# Reading a minibinder interface, mutation by mutation

The surface this binder covers is a patchwork of helices, strands and loops, with acidic and basic side chains scattered among tyrosines. It belongs to a DUF4358 domain-containing protein from Lachnospiraceae, and the sequence shown may be a single domain. The binder has 65 residues and meets the target with two helices.

Target: MKKNRIKRVALLCCTLFLLGGCGNTSQPASSGKARDLKTMEKEMLEADKTLPEMEVVRGSDKDAEDNFTVLSDFDYDRVEDYFYAYSKTGTAEEIAVIRLKDKDDVAPMMDAIHAHLEDRKGTMEEYSPEQVDRVDKAVVTYEGNDVAMIVSEKNGLVQEKFKLGKEK

Starting binder: LEELARELLERQARVLAIFMRPIAEEARRGSREQVEALAFQDYRHFVELVQRDLRRLRRAAEEEQ

All structures and binding outcomes here are predictions drawn from a modelled interface, not measurements. Each variant is built on, and compared with, the best design so far, called the incumbent. Mutations are always in the binder.

## A37L/R52I

Q: On the binder's second helix, Ala37 rests on target Thr89. Arg52 lies against target Ser72 and Asp73, forming a salt bridge to Asp73 and a hydrogen bond to the Thr69 backbone. Suppose A37L/R52I were introduced. What would happen to binding?

A: It is predicted to weaken sharply, and the starting design stays. The variant has no reliable placement on the target. Isoleucine cannot make arginine's polar bonds, and leucine may crowd Thr89, but either could be responsible.

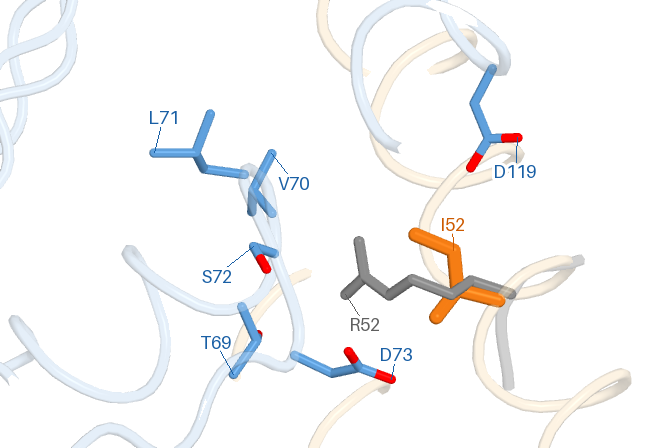
R52I laid onto the earlier design's pose near target Thr69, Ser72 and Asp73, with the old side chain gray, the new one orange and target residues blue. Only one of the repeated predictions is pictured each time, with dashes for its possible hydrogen bonds; the text counts only contacts that most of the models share.

## Q41Y/R56N

Q: Binder Gln41 sits against target Tyr86 and hydrogen-bonds to Arg120 and the backbones of Ser87 and Thr91. Binder Arg56 only grazes target Asp73. How would binding shift with Q41Y/R56N?

A: It would likely weaken, so the incumbent stands. The model finds no convincing pose. A rigid ring probably cannot replace an amide that bonds in several directions, although R56N may contribute.

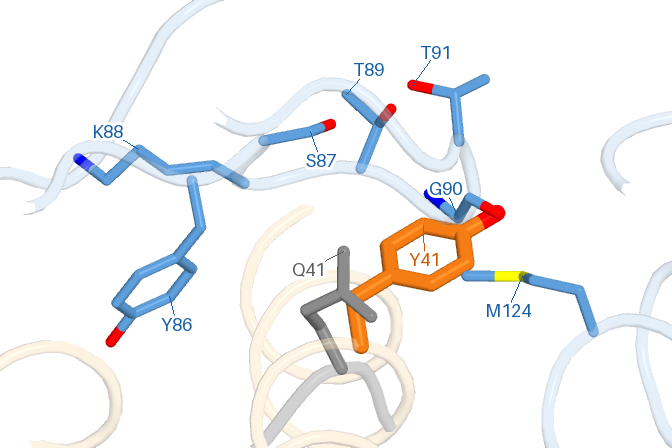
Q41Y laid onto the earlier design's pose, beside target Tyr86, Ser87 and Thr91.

## R44M

Q: Binder Arg44 lies against target Gly90, Thr123 and Tyr127 and hydrogen-bonds to the Gly90 backbone, close to the target's own Arg120. Could R44M cost the binder some of its grip?

A: No, the predicted grip tightens greatly, and R44M is carried forward. Met44 keeps the packing and adds target Met124. Binder Tyr43 now touches and hydrogen-bonds to target Tyr127, while binder Asp42 loses its bond to Tyr86. Methionine probably suits this site because it offers a long, flexible, nonpolar chain without placing a positive charge beside Arg120.

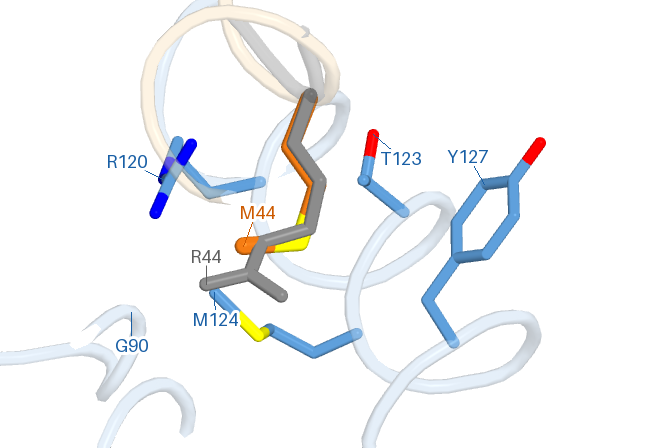
R44M among target Gly90, Arg120, Thr123, Met124 and Tyr127, with the old binder laid onto the new pose.

## A37T/M44L

Q: Binder Ala37 touches target Thr89, and Met44 spans target Gly90, Thr123, Met124 and Tyr127. True or false: with A37T/M44L, the binder no longer binds as well as the incumbent.

A: True, it is predicted to bind far less well, and both mutations are dropped. Thr37 still touches Thr89, but Leu44 reaches only Thr123 and Tyr127. Binder Gln41 and His45 lose their bonds to target Arg120, and binder Leu38 its backbone bond to Lys88. Leucine may be too short and branched here, though threonine, a poor helix former, could share the blame.

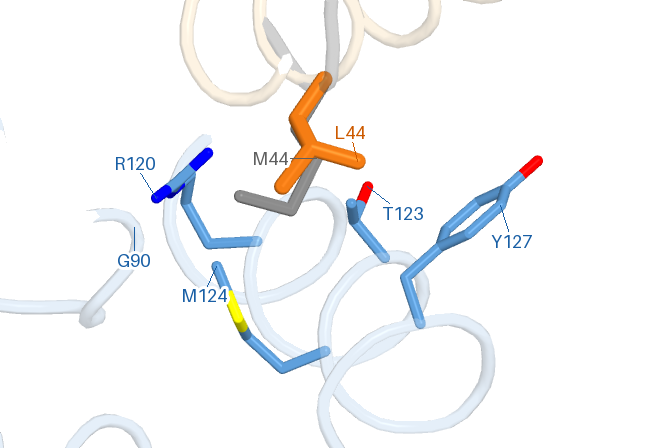
M44L beside target Gly90, Thr123, Met124 and Tyr127.

## R11D/R52H

Q: Arg11, on the binder's first helix, leans on target Thr69. Binder Arg52 bonds to that residue's backbone and pairs with Asp73. Does binding survive R11D/R52H intact?

A: No, the prediction is much weaker, with no trustworthy pose, and the incumbent remains. Histidine is shorter than arginine and mostly neutral, and Asp11 brings negative charge toward an acidic stretch of the target. Both are plausible causes.

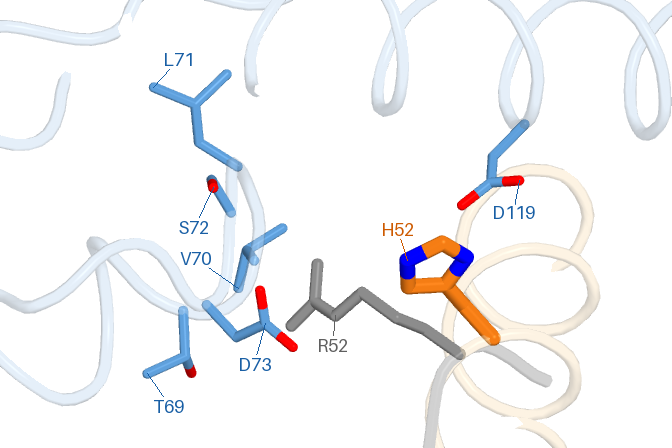
R52H laid onto the earlier design's pose, near target Thr69, Ser72 and Asp73.

## R55E

Q: Binder Arg55 forms a salt bridge with target Asp119. Does R55E leave the target bound more firmly than the incumbent does?

A: No, less firmly in the model, so Arg55 stays. Glu55 of the binder makes no lasting contact with the target. The charge reversal probably trades attraction to Asp119 for repulsion.

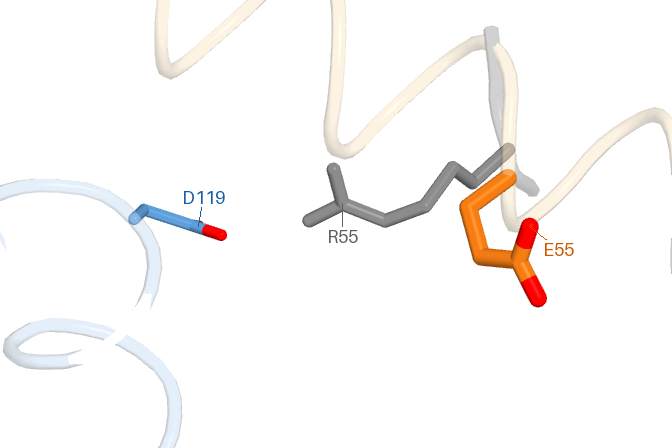
R55E and target Asp119.

## Q34R/E48Y

Q: Binder Gln34 hydrogen-bonds to the backbone of target Lys88. Binder Glu48 lies against target Asp119, Arg120 and Thr123, with a salt bridge to Arg120 and a hydrogen bond to Thr123. What would Q34R/E48Y do to binding?

A: It would probably weaken it severely, and the incumbent is kept. The docking is too uncertain to read contacts from. Tyrosine removes the charge that pairs with Arg120, while Arg34 adds positive charge near Lys88, and their effects cannot be separated.

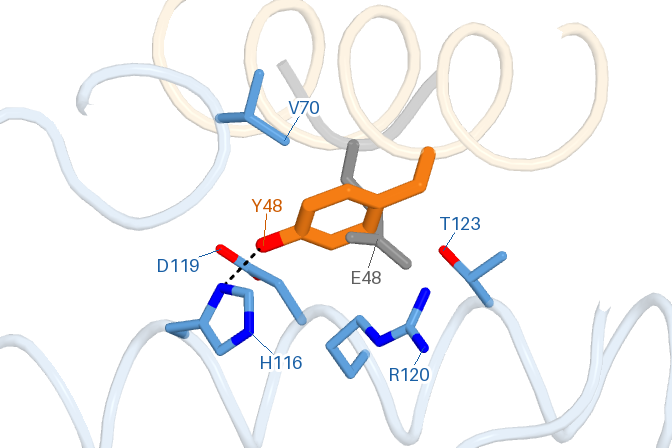
E48Y with target Asp119, Arg120 and Thr123.

## H45N

Q: Binder His45 nestles against target Val70, Tyr86 and Arg120 and hydrogen-bonds to Tyr84, Glu94 and Arg120. How would binding shift if the binder took on H45N?

A: It is expected to fall steeply, so His45 is retained. Asn45 keeps only the Val70 contact and a bond to Arg120. Binder Gln41 swaps its bonds to the target's Ser87 and Thr91 backbone for one to Gly90, and binder Leu38 loses its backbone bond to Lys88. The smaller side chain probably underfills the pocket and unsettles its neighbours.

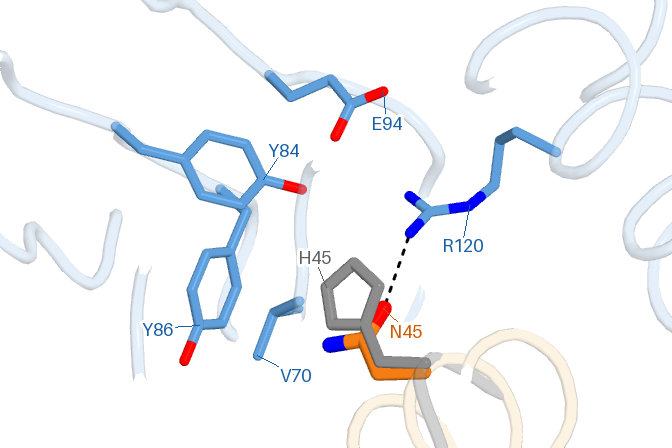
H45N among target Val70, Tyr84, Tyr86, Glu94 and Arg120.

## L38E/Q41Y

Q: Binder Leu38 rests on target Lys88, and their backbones share a hydrogen bond. Binder Gln41 touches target Tyr86 and Gly90 and bonds to Ser87, Thr91 and Arg120. Could L38E/Q41Y cost some grip?

A: Yes, the computed grip loosens greatly, and neither mutation is kept. No dependable pose emerges. Glutamate might in principle pair with Lys88, but any benefit is outweighed. Tyr41 again accompanies a loss, which casts suspicion on it without isolating it.

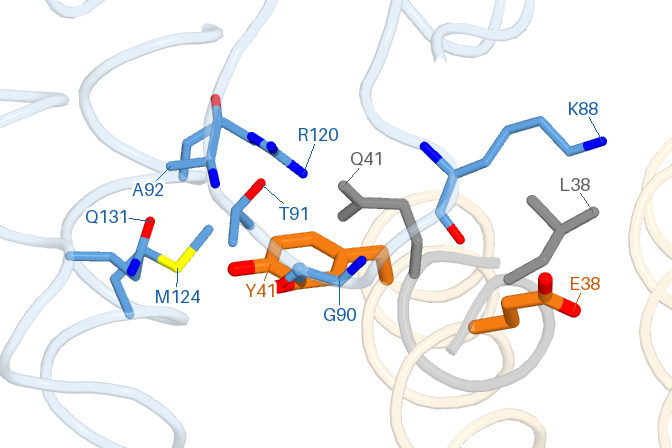
L38E/Q41Y near target Lys88, Gly90, Thr91 and Arg120.

## V47R/Q51E

Q: Val47 and Gln51, on the binder's second helix, make no sustained contact with the target. True or false: with V47R/Q51E, the binder no longer binds as well as the incumbent.

A: False; it is predicted to bind better, and both mutations join R44M in the new incumbent. Arg47 forms a salt bridge with target Glu126, and lies against and hydrogen-bonds to Tyr127. Glu51 stays clear of the target. Arginine's reach may extend the interface, and Glu51 may steady it from one helical turn away, but neither is tested alone.

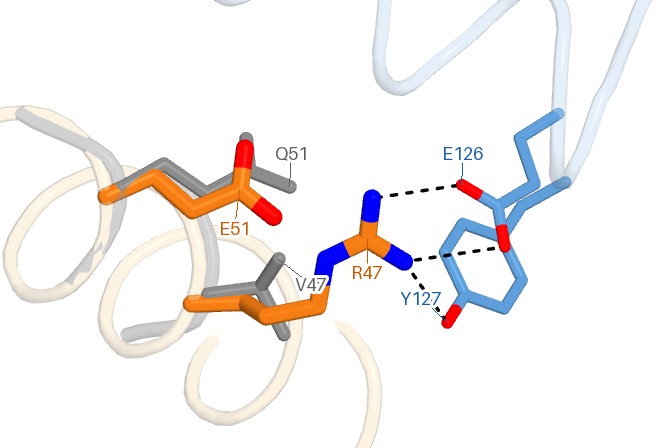
V47R/Q51E with target Glu126 and Tyr127.

## R47H/E48D

Q: Binder Arg47 engages target Glu126 and Tyr127, and Glu48 engages target Asp119, Arg120 and Thr123. Does binding survive R47H/E48D intact?

A: No, modelled binding weakens greatly, and the incumbent holds. His47 merely brushes Thr123. Asp48 still touches Asp119 and bonds to Thr123, but loses Arg120. The binder shifts, and its first helix gives up contacts with target Glu55 and Lys88. Both replacements seem too short for the salt bridges, even though aspartate keeps the charge.

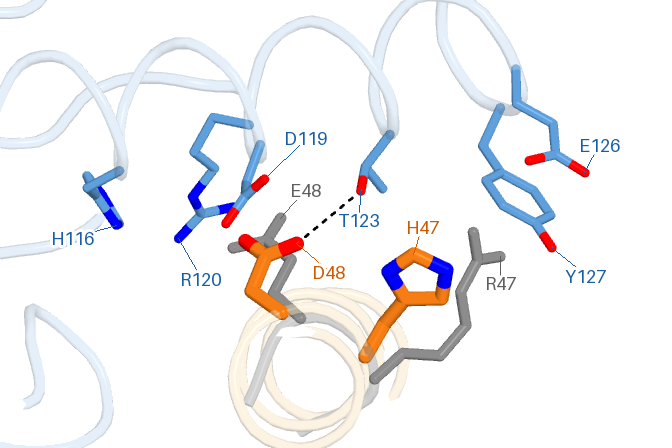
R47H/E48D facing target Asp119, Arg120, Thr123, Glu126 and Tyr127.

## E48Q

Q: Binder Glu48 pairs with target Arg120 while touching Asp119 and bonding to Thr123. Does E48Q, which keeps the size and removes the charge, leave the target bound more firmly?

A: No, far less firmly by prediction, so Glu48 stays. Gln48 keeps the packing and the Thr123 bond, but the salt bridge is gone. The pose moves, binder His45 loses its bond to target Glu94, and binder Arg52 loses its salt bridge to Asp73. This single change suggests that the charge pair with Arg120 helps position the whole helix.

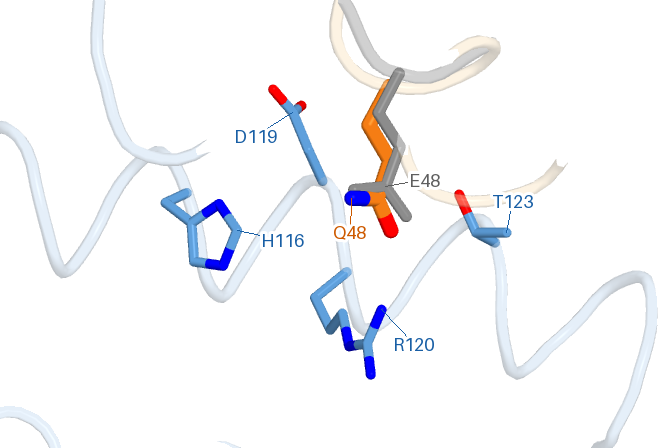
E48Q beside target Asp119, Arg120 and Thr123.

## P22R/D42H

Q: Pro22, in the binder's first helix, touches target Glu55. Asp42, in the second, only skims target Tyr86. Suppose P22R/D42H were introduced. What would happen to binding?

A: It would likely improve, and the pair is carried into a new incumbent. The pose shifts, with Arg22 forming a salt bridge to Glu55 and His42 both resting on and hydrogen-bonding to Tyr86. Each seems to suit its partner better, and removing proline may also steady the helix. The credit belongs to the pair.

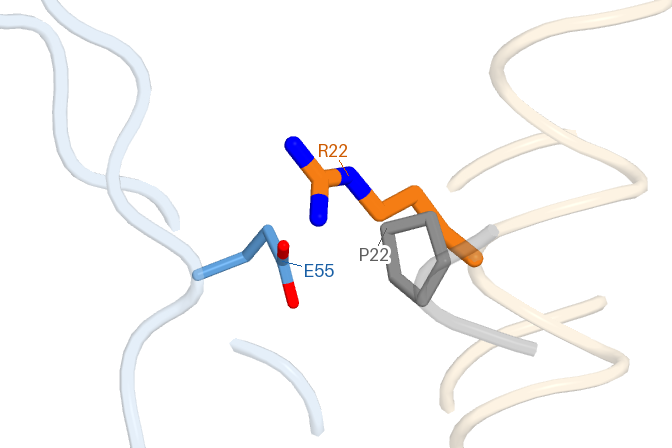
P22R beside target Glu55, with the old binder laid onto the new pose.

## I18L

Q: Binder Ile18 lies against target Asp63. How would binding shift with I18L?

A: It would probably not shift, and Ile18 is kept. Leu18 makes the same contact, suggesting that either branching pattern fits. Binder Arg22 gains hydrogen bonds to target Asn67 and Tyr86, with no evident benefit.

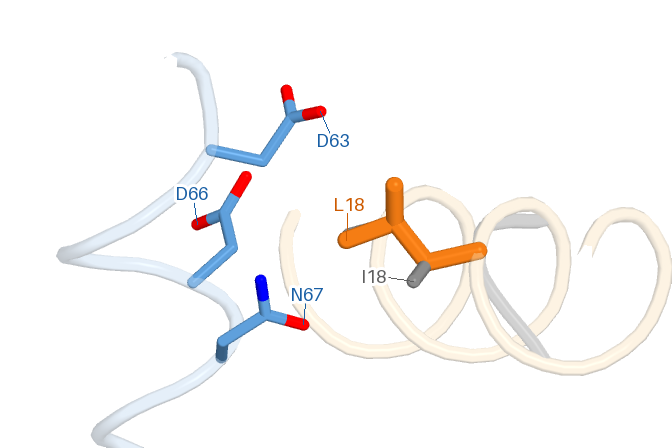
I18L near target Asp63, Asp66 and Asn67.

## R11S/Q41W

Q: Binder Arg11 leans on target Thr69, and Gln41 sits on target Tyr86 while bonding to Ser87, Thr91 and Arg120. Could R11S/Q41W cost the binder some of its grip?

A: Yes, the predicted grip is much looser, and the incumbent stays. Ser11 hardly reaches Thr69. Trp41 touches Tyr86 and Gly90 but makes none of glutamine's hydrogen bonds. Binder Arg22, Leu38 and His45 also lose bonds to target Glu55, Lys88 and Tyr84, respectively. The large ring may disturb this cluster, though Ser11 could contribute.

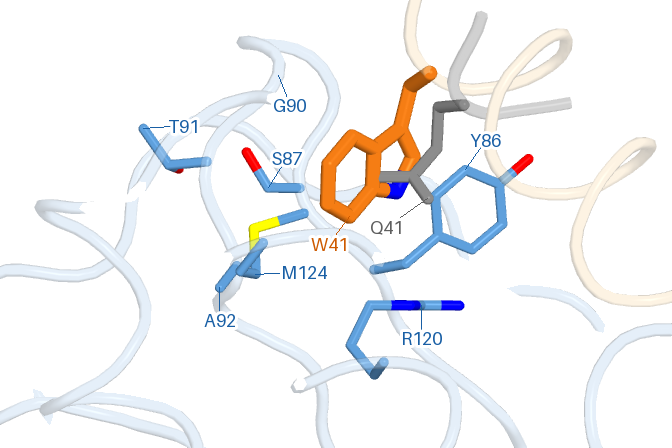
Q41W among target Tyr86, Ser87, Gly90, Thr91 and Arg120.

## L38M

Q: Binder Leu38 meets target Lys88 through packing and a backbone hydrogen bond. True or false: with L38M, the binder no longer binds as well as the incumbent.

A: False; it is expected to bind about as well, and the incumbent is unchanged. Met38 preserves both contacts. A backbone bond needs no particular side chain, and methionine apparently covers the lysine as well as leucine does.

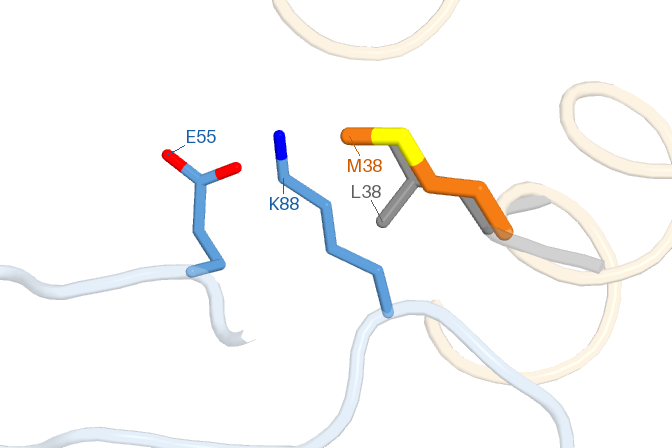
L38M with target Glu55 and Lys88.

## L38F/H45L

Q: Binder Leu38 rests on target Lys88. Binder His45 fills the space by target Val70, Tyr86 and Arg120, bonding to Tyr84, Glu94 and Arg120. Does binding survive L38F/H45L intact?

A: Yes, essentially intact in the model, though with no gain to displace the incumbent. Phe38 keeps the Lys88 contacts and also touches target Glu55. Leu45 keeps histidine's packing without its hydrogen bonds, and the salt bridges from binder Arg22 and Arg52 lapse. Set beside H45N, this suggests that filling the pocket matters more than bonding within it, although Phe38 may be offsetting a loss.

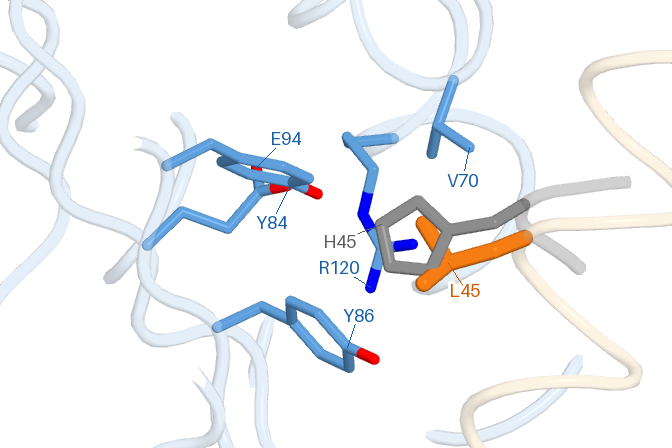
H45L among target Val70, Tyr84, Tyr86, Glu94 and Arg120.

## Q34I/E48L

Q: Binder Gln34 now only brushes target Glu53 and Lys88, while Glu48 still holds target Arg120 and Thr123. Does Q34I/E48L leave the target bound more firmly than the incumbent does?

A: No, the prediction is for weaker binding, and both are set aside. Ile34 settles on Lys88. Leu48 touches Asp119 and Arg120 but forms neither the salt bridge nor the Thr123 bond, and binder His45 stops packing against Arg120. The missing charge pair is again a likely cause. The contacts do not explain why the loss is milder than with E48Q.

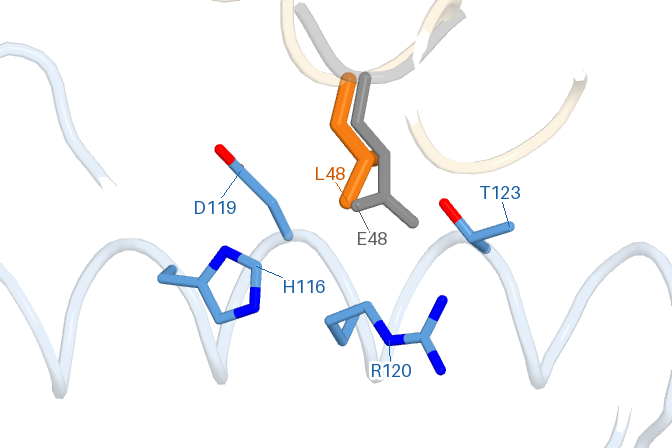
E48L beside target Asp119, Arg120 and Thr123.

## L38Y/Q41F

Q: Binder Leu38 holds target Lys88, and Gln41 lies on target Tyr86 with bonds to Ser87, Thr91 and Arg120. What would happen to binding with L38Y/Q41F?

A: It would probably weaken greatly, leaving the incumbent in place. Tyr38 hydrogen-bonds to target Glu55 and still touches Lys88, but loses the backbone bond. Phe41 lies against target Gly90, Thr91 and Met124 with no hydrogen bonds, and binder Arg22 loses its salt bridge. Since a ring at 38 is tolerated in L38F/H45L, Phe41 is the likelier culprit, though it is not isolated.

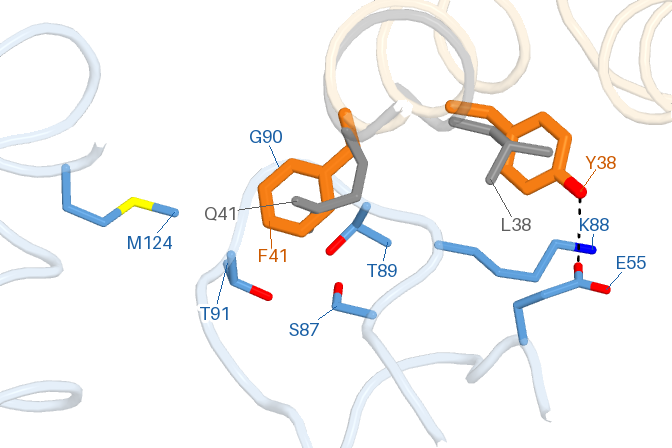
L38Y/Q41F near target Glu55, Lys88, Gly90, Thr91 and Met124.

## The resulting design

The best design overall carries P22R/D42H/R44M/V47R/Q51E. Its interface is modelled with confidence, and it is predicted to bind far better than the starting design.

Final binder: LEELARELLERQARVLAIFMRRIAEEARRGSREQVEALAFQHYMHFRELVERDLRRLRRAAEEEQ

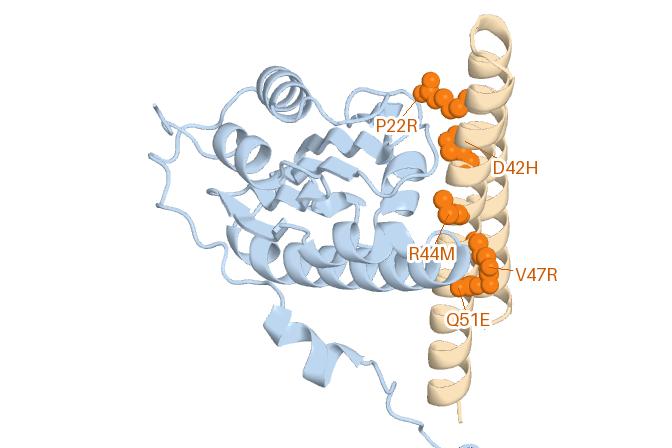
The whole final complex, with the target pale blue, the binder pale orange and the side chains that differ from the start as orange spheres.

## What this target wants from a binder

The predictions favor an interface centred on the binder's second helix. Position 44 does best with methionine, flexible and uncharged, against target Gly90, Thr123, Met124 and Tyr127. Position 48 favors glutamate, with both the charge and the length to pair with target Arg120. Position 45 appears to need enough bulk to pack against target Val70, Tyr86 and Arg120, as histidine and leucine do. Position 41 favors glutamine, whose amide bonds to the target's backbone.

Around this core, the models favor binder arginines facing target acids: Arg55 with Asp119 and, on evidence from paired mutations, Arg52 with Asp73, Arg47 with Glu126 and Arg22 with Glu55. Binder His42 against target Tyr86 belongs to one of those favorable pairs. Positions 18 and 38 tolerate some exchange among nonpolar side chains.

The predictions argue against arginine at 44, asparagine at 45, a neutral or shortened side chain at 48, and an acid at 55. Aromatic rings at 41 and larger residues at 37 are also best avoided, though each is seen only alongside another mutation.